The binder covers a patch of a bacterial HMA domain-containing protein where a loop bearing histidine and cysteine lies beside the end of a helix and exposed hydrophobic strand residues. All structures, and the direction of every change in binding, are computed predictions that no measurement has confirmed.

Target sequence: MVKKYRVLGLHCEGCANSVTQAIQALQAKAKVKVDLEKKQIAVDGVDDDATIRQAVGNAGFIYAGPI

Starting minibinder, 88 residues: GSPVTLEDVDELMEKLVAAAKEGDKKKFRKTLKKYLKALKKVVSKEMFIKIVKNMFKNIRDMVEKEHPEIAAEAEEAMEKAEEDYESN

Computed backbone of the complex, before any changes:
Amino acid sequence: MVKKYRVLGLHCEGCANSVTQAIQALQAKAKVKVDLEKKQIAVDGVDDDATIRQAVGNAGFIYAGPI
Amino acid sequence: GSPVTLEDVDELMEKLVAAAKEGDKKKFRKTLKKYLKALKKVVSKEMFIKIVKNMFKNIRDMVEKEHPEIAAEAEEAMEKAEEDYESN
Repeated sequence: MVKKYRVLGLHCEGCANSVTQAIQALQAKAKVKVDLEKKQIAVDGVDDDATIRQAVGNAGFIYAGPI
Repeated sequence: GSPVTLEDVDELMEKLVAAAKEGDKKKFRKTLKKYLKALKKVVSKEMFIKIVKNMFKNIRDMVEKEHPEIAAEAEEAMEKAEEDYESN
């Protein structure tokens, strides 16, 4: 199931790739779509919000919670 | 009235990136001070350091060719992140 999250700090080239790689480092098969205008990510293949919070924080972005 | 929000911090991040791209060193420095003060109010020490290091690494890499003075200031901000958190 696809889950959506608010993520802040996505203001640079490559930030979308950085957050995607951080999530995939914890769950390699995760599929991530980043919407820079809405400041959201959509994640398929991760059931645990805490994993997303950890990955986002590890990448140095701000986790603002599930949608 | 609430105090500083995550969205307030995100707006300061946008302004900081814009100042760096424009090469506006004065605006970059002013916004940097506001950003660090605001961020400290909304995240833990551990998260402050991670966010500052990530953001200013990205700024440095973005402007190092066109605005090396701002890139140097971004690198300084990364190196001083722990000190900046604890000085306030």

From the binder's first helix, Leu6 and Met13 rest on target Ile62, Met13 also meets target Gly9 and His11, and Asp10 and Glu14 form salt bridges with target Lys39. The third helix runs past target Gly57 to Ile62 and reaches target Cys12. Each trial mutates the baseline, the best design so far.

Trial 1 changes Ile51 to Val and Asn58 to Gln in the binder's third helix, where Ile51 touches target Gly60 and Ile62, and Asn58 touches target Cys12. The modelled interaction gets stronger, and both mutations enter the baseline. Val51 retains only Ile62, while Gln58 adds target Cys15 and a hydrogen bond to the Gly9 backbone. Binder Met55 now meets target His11, although the first helix loses some contacts. The longer amide probably reaches the loop better, but neither mutation is tested alone.

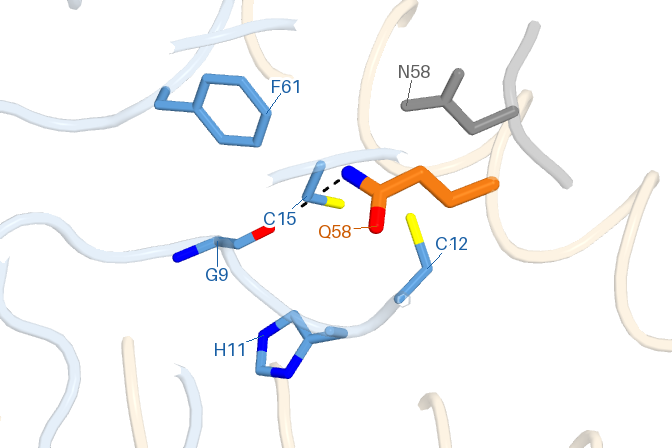
Asn58 to Gln, with the old side chain gray, the new one orange, and target Gly9, His11, Cys12 and Cys15 blue. Throughout, dashed lines are the polar contacts of just the one model drawn; the text counts only contacts that most of the models share.

Trial 2 changes Glu14 to Lys in the first helix, reversing a charge paired with target Lys39. The modelled interaction is about the same, so the baseline stands. Lys14 only grazes target His11, which suggests that this salt bridge is dispensable, perhaps because binder Asp10 also pairs with Lys39.

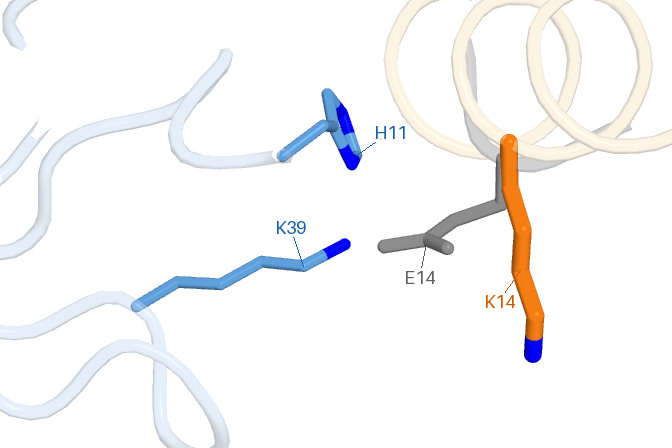
Glu14 to Lys beside target His11 and Lys39.

Trial 3 combines Leu6 to Asp with Met47 to Glu, replacing first-helix and third-helix residues that touch target Ala64 and Gly57, respectively. The modelled interaction gets weaker. Asp6 lies against target Leu8 and Glu47 forms a salt bridge with target Arg53, while binder Met55 and Gln58 lose their contacts with target His11 and Cys15. The new ion pair may not repay the cost of putting charges against nonpolar surface.

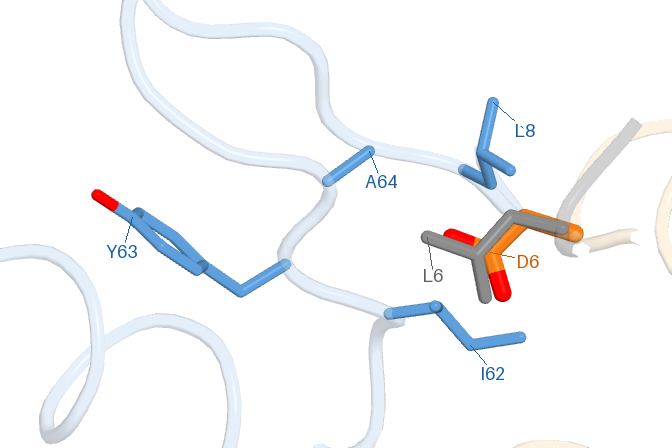
Leu6 to Asp near target Leu8, Ile62, Tyr63 and Ala64.

Trial 4 changes Val17 to Ile, where the first helix rests on target His11. This leaves the modelled interaction essentially unchanged and is not retained. Ile17 meets the same histidine, so its extra carbon seems to add little.

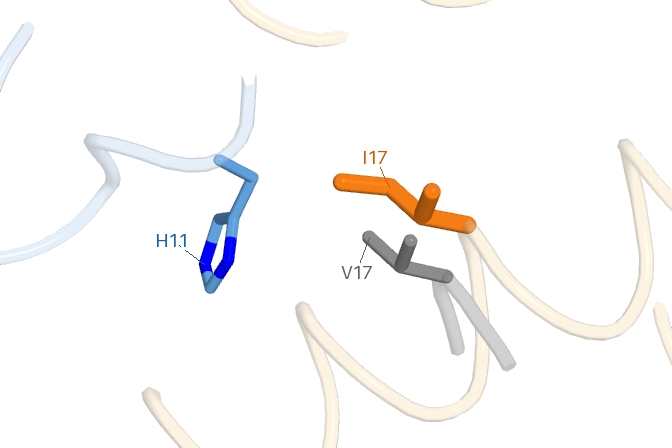
Val17 to Ile next to target His11.

Trial 5 pairs Val17 to Ile with Val51 to Gln, at positions touching target His11 and Ile62. The modelled interaction becomes far weaker, and the binder cannot be placed reliably. Since Ile17 alone is neutral, Gln51 is the likely cause, plausibly because a longer, polar side chain fits poorly against isoleucine.

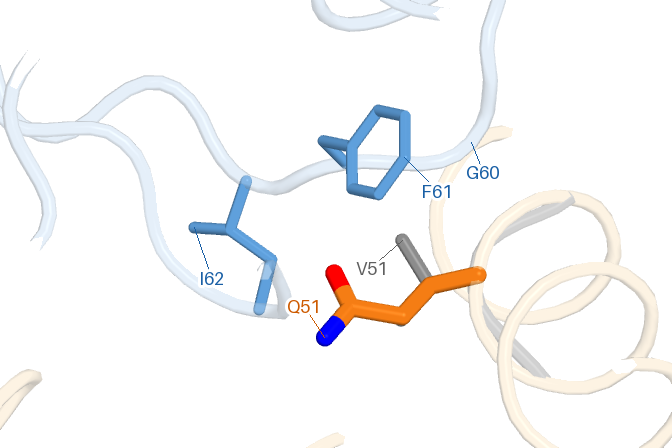
Val51 to Gln, with the variant overlaid on the earlier pose near target Gly60, Phe61 and Ile62.

Trial 6 changes Leu39 to Val in the second helix and Lys50 to Thr in the third. Leu39 skims target Ile62, and Lys50 skims target Gly57, Asn58 and Gly60. The modelled interaction holds steady, and the baseline stays. Val39 has no lasting contact, Thr50 keeps the same marginal ones, and binder Val43 meets Ile62. Both mutated positions appear peripheral.

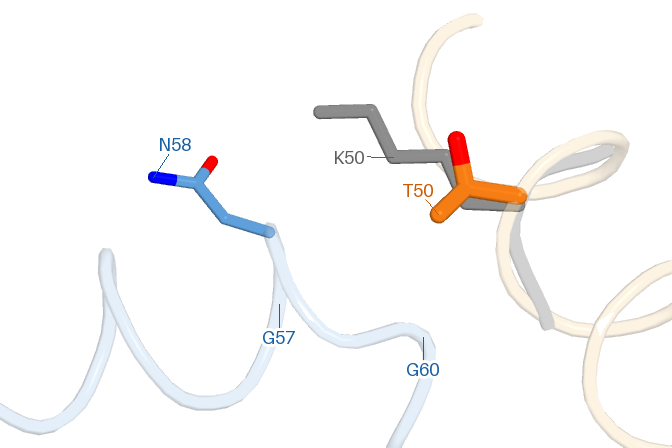
Lys50 to Thr alongside target Gly57, Asn58 and Gly60.

Trial 7 changes binder Leu39 to Trp, at the fringe of target Ile62. The result is a weaker modelled interaction. Trp39 does settle against Ile62, and binder Asp10 gains hydrogen bonds to the target loop, but binder Val17 and Met55 lose target His11. The bulky ring may gain its contact by shifting the helices.

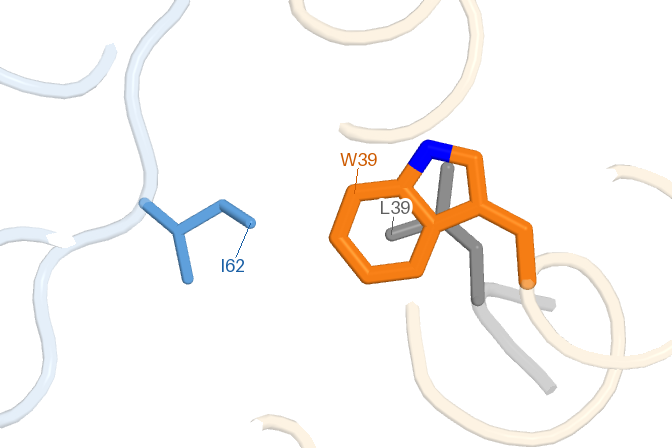
Leu39 to Trp beside target Ile62.

Trial 8 combines Glu14 to Lys with Asn54 to Ser. Glu14 pairs with target Lys39, while Asn54, in the third helix, lies on target Gly60 and Phe61 and hydrogen bonds to the Gly60 backbone. The modelled interaction hardly changes, and neither mutation is kept. Ser54 preserves the bond without reaching Phe61, so a small polar residue may suffice. Lys14 sits near the like charge of Lys39, and binder Gln58 and Met62 gain contacts with target His11.

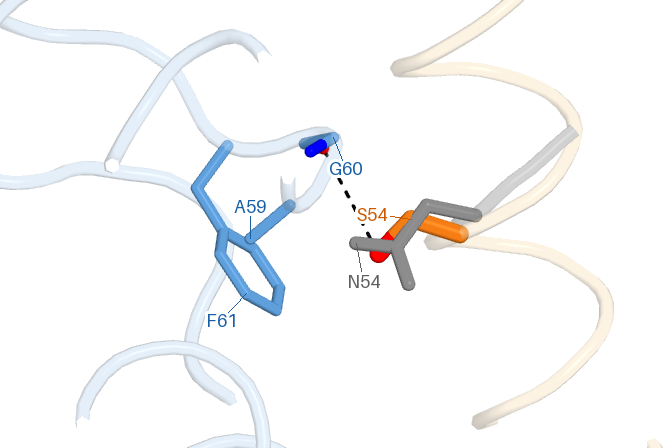
Asn54 to Ser with target Ala59, Gly60 and Phe61.

Trial 9 changes Leu32 to Met, at a second-helix position with no persistent target contact. The modelled interaction strengthens, and Met32 joins the baseline. It too stays off the target, but binder Gln58 gains a hydrogen bond to the backbone of target His11, and binder Met62 rests on that histidine. Altered packing within the binder may be responsible, although the same contacts appear without benefit in trial 8 and so do not fully explain the gain.

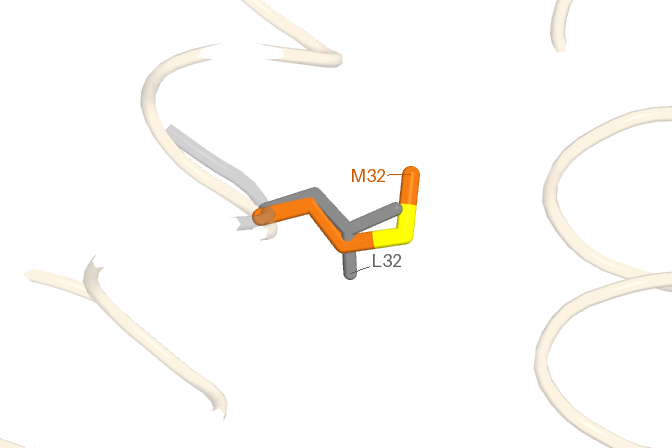
Leu32 to Met, with no target residue near enough to draw.

Trial 10 changes Glu14 to Gln and Met55 to Thr, replacing partners of target Lys39 and His11, respectively. Here the modelled interaction weakens. Gln14 touches His11 but cannot form a salt bridge, Thr55 falls short of the target, and binder Gln58 and Met62 lose their His11 contacts. Because position 14 tolerates lysine, loss of the long methionine is the likelier cause.

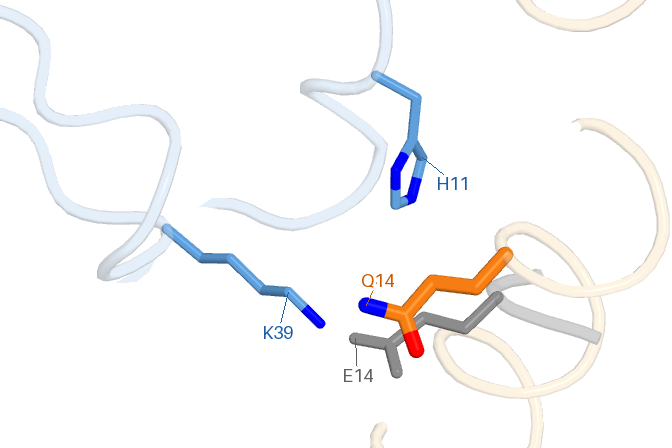
Glu14 to Gln near target His11 and Lys39.

Trial 11 changes Met13 to Thr and Asn54 to Trp. Met13 spans target Gly9 and Ile62, and Asn54 holds target Gly60 and Phe61. The modelled interaction is much weaker, with no dependable bound arrangement. Threonine may be too short to span the gap, and tryptophan too large to sit against the target backbone, but their effects cannot be separated.

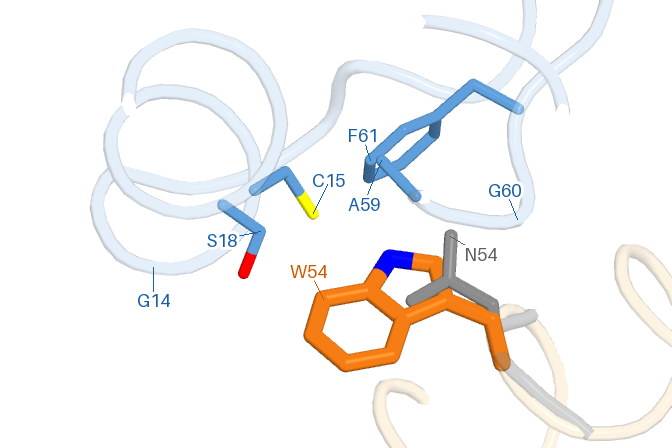
Asn54 to Trp among target Cys15, Ser18, Ala59, Gly60 and Phe61.

Trial 12 changes Leu6 to Val and Gln58 to Val. Leu6 touches target Ala64, while Gln58 bonds to the backbone of target Gly9 and His11 and lies against Cys12 and Cys15. The modelled interaction weakens sharply. Val6 meets target Leu8, Val58 merely brushes Cys12, and binder Met62 leaves His11. A valine side chain cannot hydrogen bond, so losing the amide probably matters, though Val6 may contribute.

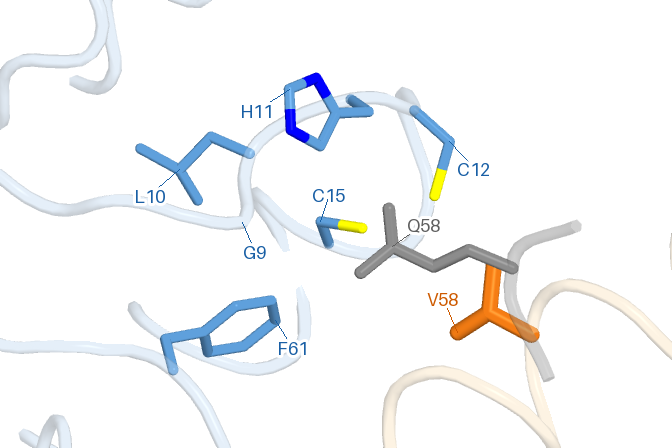
Gln58 to Val facing target Gly9, His11, Cys12 and Cys15.

Trial 13 changes Ser2 to Pro in the binder's opening loop and Val52 to Ala in its third helix; neither old residue consistently touches the target. The modelled interaction gets stronger, and both mutations are carried forward. The new residues also stay off the target, but Gln58 adds a hydrogen bond to the backbone of target Cys12. The effect seems indirect, perhaps a resettling of the third helix, and cannot be assigned to either mutation.

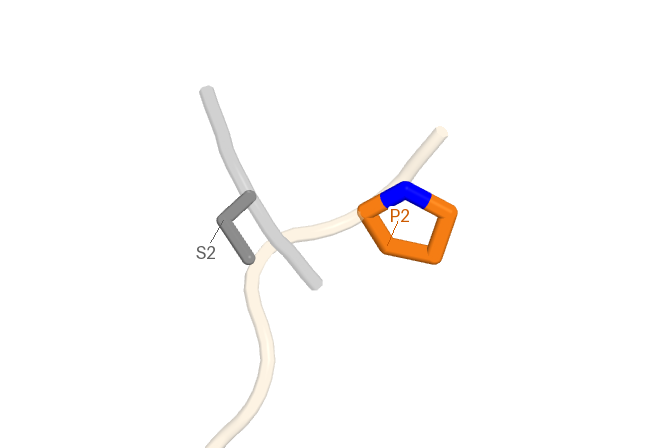
Ser2 to Pro, with the old binder overlaid on the new pose and no target residue close enough to show.

Trial 14 changes Leu6 to Glu and Gln58 to Glu. Leu6 now covers target Ile62 and Ala64, and Gln58 bonds to the backbone of target Gly9, His11 and Cys12. A far weaker modelled interaction follows. Glu6 keeps Ile62 and Glu58 still touches Cys12, but the backbone bonds vanish, as does the one from binder Asn54 to target Gly60. Charged glutamate has glutamine's reach but cannot donate hydrogen bonds, a likely explanation alongside the charge at position 6.

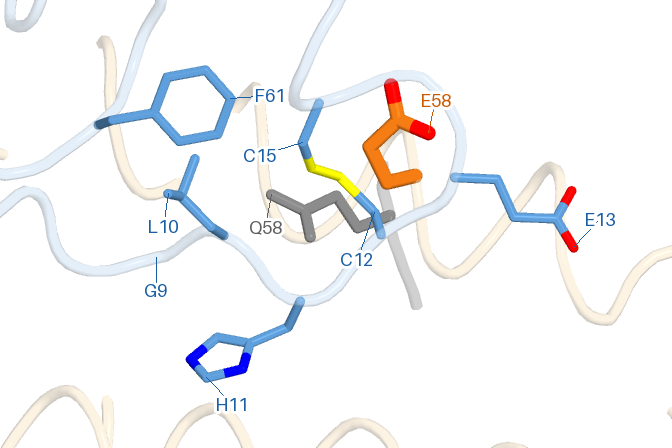
Gln58 to Glu with target Gly9, His11, Cys12, Glu13 and Cys15.

Trial 15 changes Val9 to Ala and Glu14 to Asp in the first helix. Val9 grazes target Ile62, while Glu14 touches target His11 and pairs with Lys39. The modelled interaction gets much weaker. Asp14 keeps the salt bridge but not His11, Ala9 has no stable contact, and binder Leu6 and Met13 lose target Ala64 and Ile62, respectively. Shortening both side chains may loosen packing along the helix.

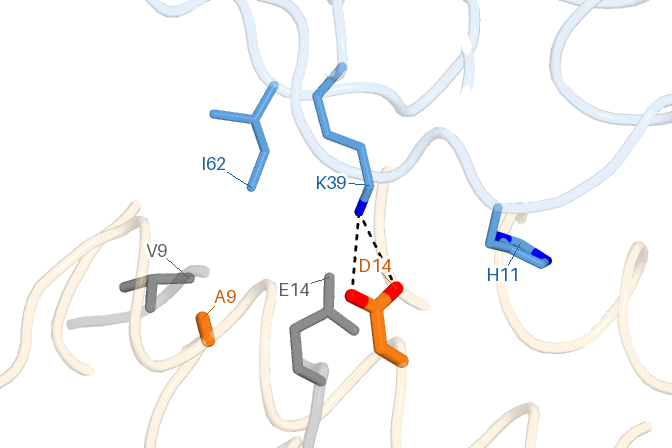
Glu14 to Asp and Val9 to Ala with target His11, Lys39 and Ile62.

Trial 16 changes Met13 to Val and Val51 to Lys. Both old residues rest on target Ile62, and Met13 also reaches target Gly9 and His11. The modelled interaction is far weaker, and the binder's placement becomes uncertain. A shorter side chain and a charge beside Ile62 could each disrupt this hydrophobic contact.

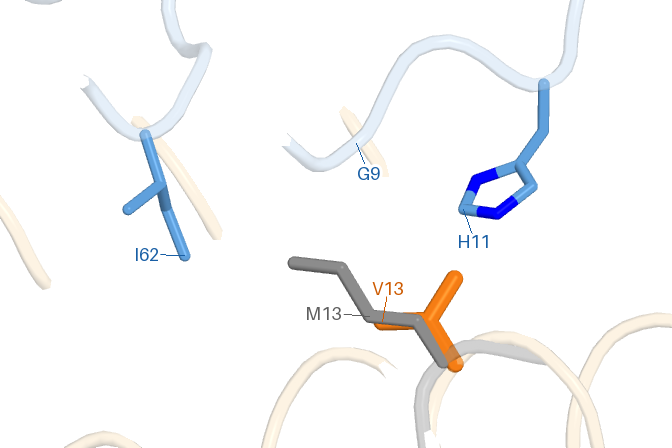
Met13 to Val, with the variant superimposed on the earlier pose beside target Gly9, His11 and Ile62.

Trial 17 changes Gln58 to Asn and Met62 to Leu in the third helix, where Gln58 bonds to the target loop's backbone and Met62 covers target His11 and Cys12. The modelled interaction weakens greatly. Asn58 touches Cys12 without those bonds, and Leu62 makes no lasting contact. Both replacements probably lack the necessary reach, which for asparagine agrees with trial 1.

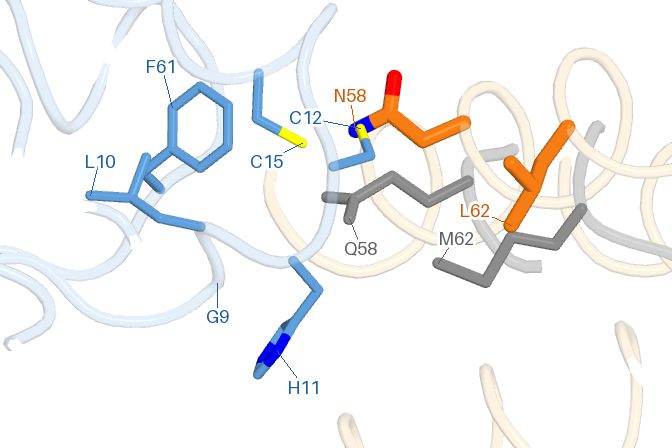
Gln58 to Asn and Met62 to Leu near target Gly9, His11, Cys12 and Cys15.

Trial 18 changes Val51 to Leu, where the binder rests on target Ile62. The modelled interaction becomes much weaker, although Leu51 touches target Gly60 and Phe61 as well as Ile62. The contacts alone do not explain this; the larger side chain may crowd a site where the helix must lie close.

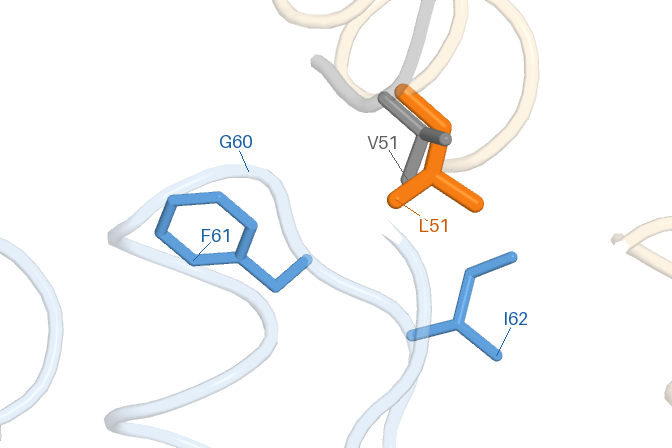
Val51 to Leu against target Gly60, Phe61 and Ile62.

The best design is the baseline from trial 13, carrying Ser2 to Pro, Leu32 to Met, Ile51 to Val, Val52 to Ala and Asn58 to Gln. Its modelled interaction is far stronger than that of the starting design, and its interface is predicted with confidence.

Final sequence: GPPVTLEDVDELMEKLVAAAKEGDKKKFRKTMKKYLKALKKVVSKEMFIKVAKNMFKQIRDMVEKEHPEIAAEAEEAMEKAEEDYESN

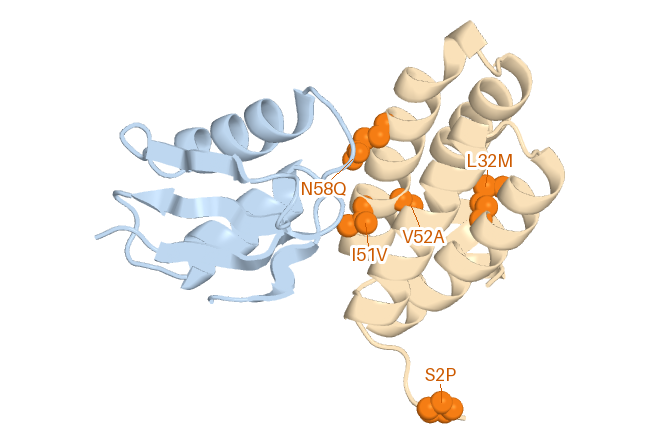
The final complex, with the target pale blue, the binder pale orange, and side chains that differ from the start as orange spheres.

Against this target, the predictions favor a binder that hydrogen bonds to the exposed loop backbone and fits closely around target Ile62. Glutamine at binder position 58 supplies the reach and the amide to engage target Gly9, His11 and Cys12, whereas variants containing Asn, Val or Glu there fare worse, always alongside another mutation. Around Ile62, the favored binder residues are hydrophobic: Leu6, a long Met13 and a compact Val51. Binder Val17, Met55 and Met62 surround target His11, and a small polar residue at position 54 bonds to the backbone of target Gly60. Binder Asp10 and Glu14 pair with target Lys39, though the Glu14 bridge appears optional.

The predictions argue against charge at binder position 6, larger or polar residues at 51, tryptophan at 39 and possibly 54, and shortening the interface methionines or positions 9 and 14 together. They also favor attention to residues off the interface, such as Met32 and the Pro2 and Ala52 pair, which may help position the side chains that meet the target.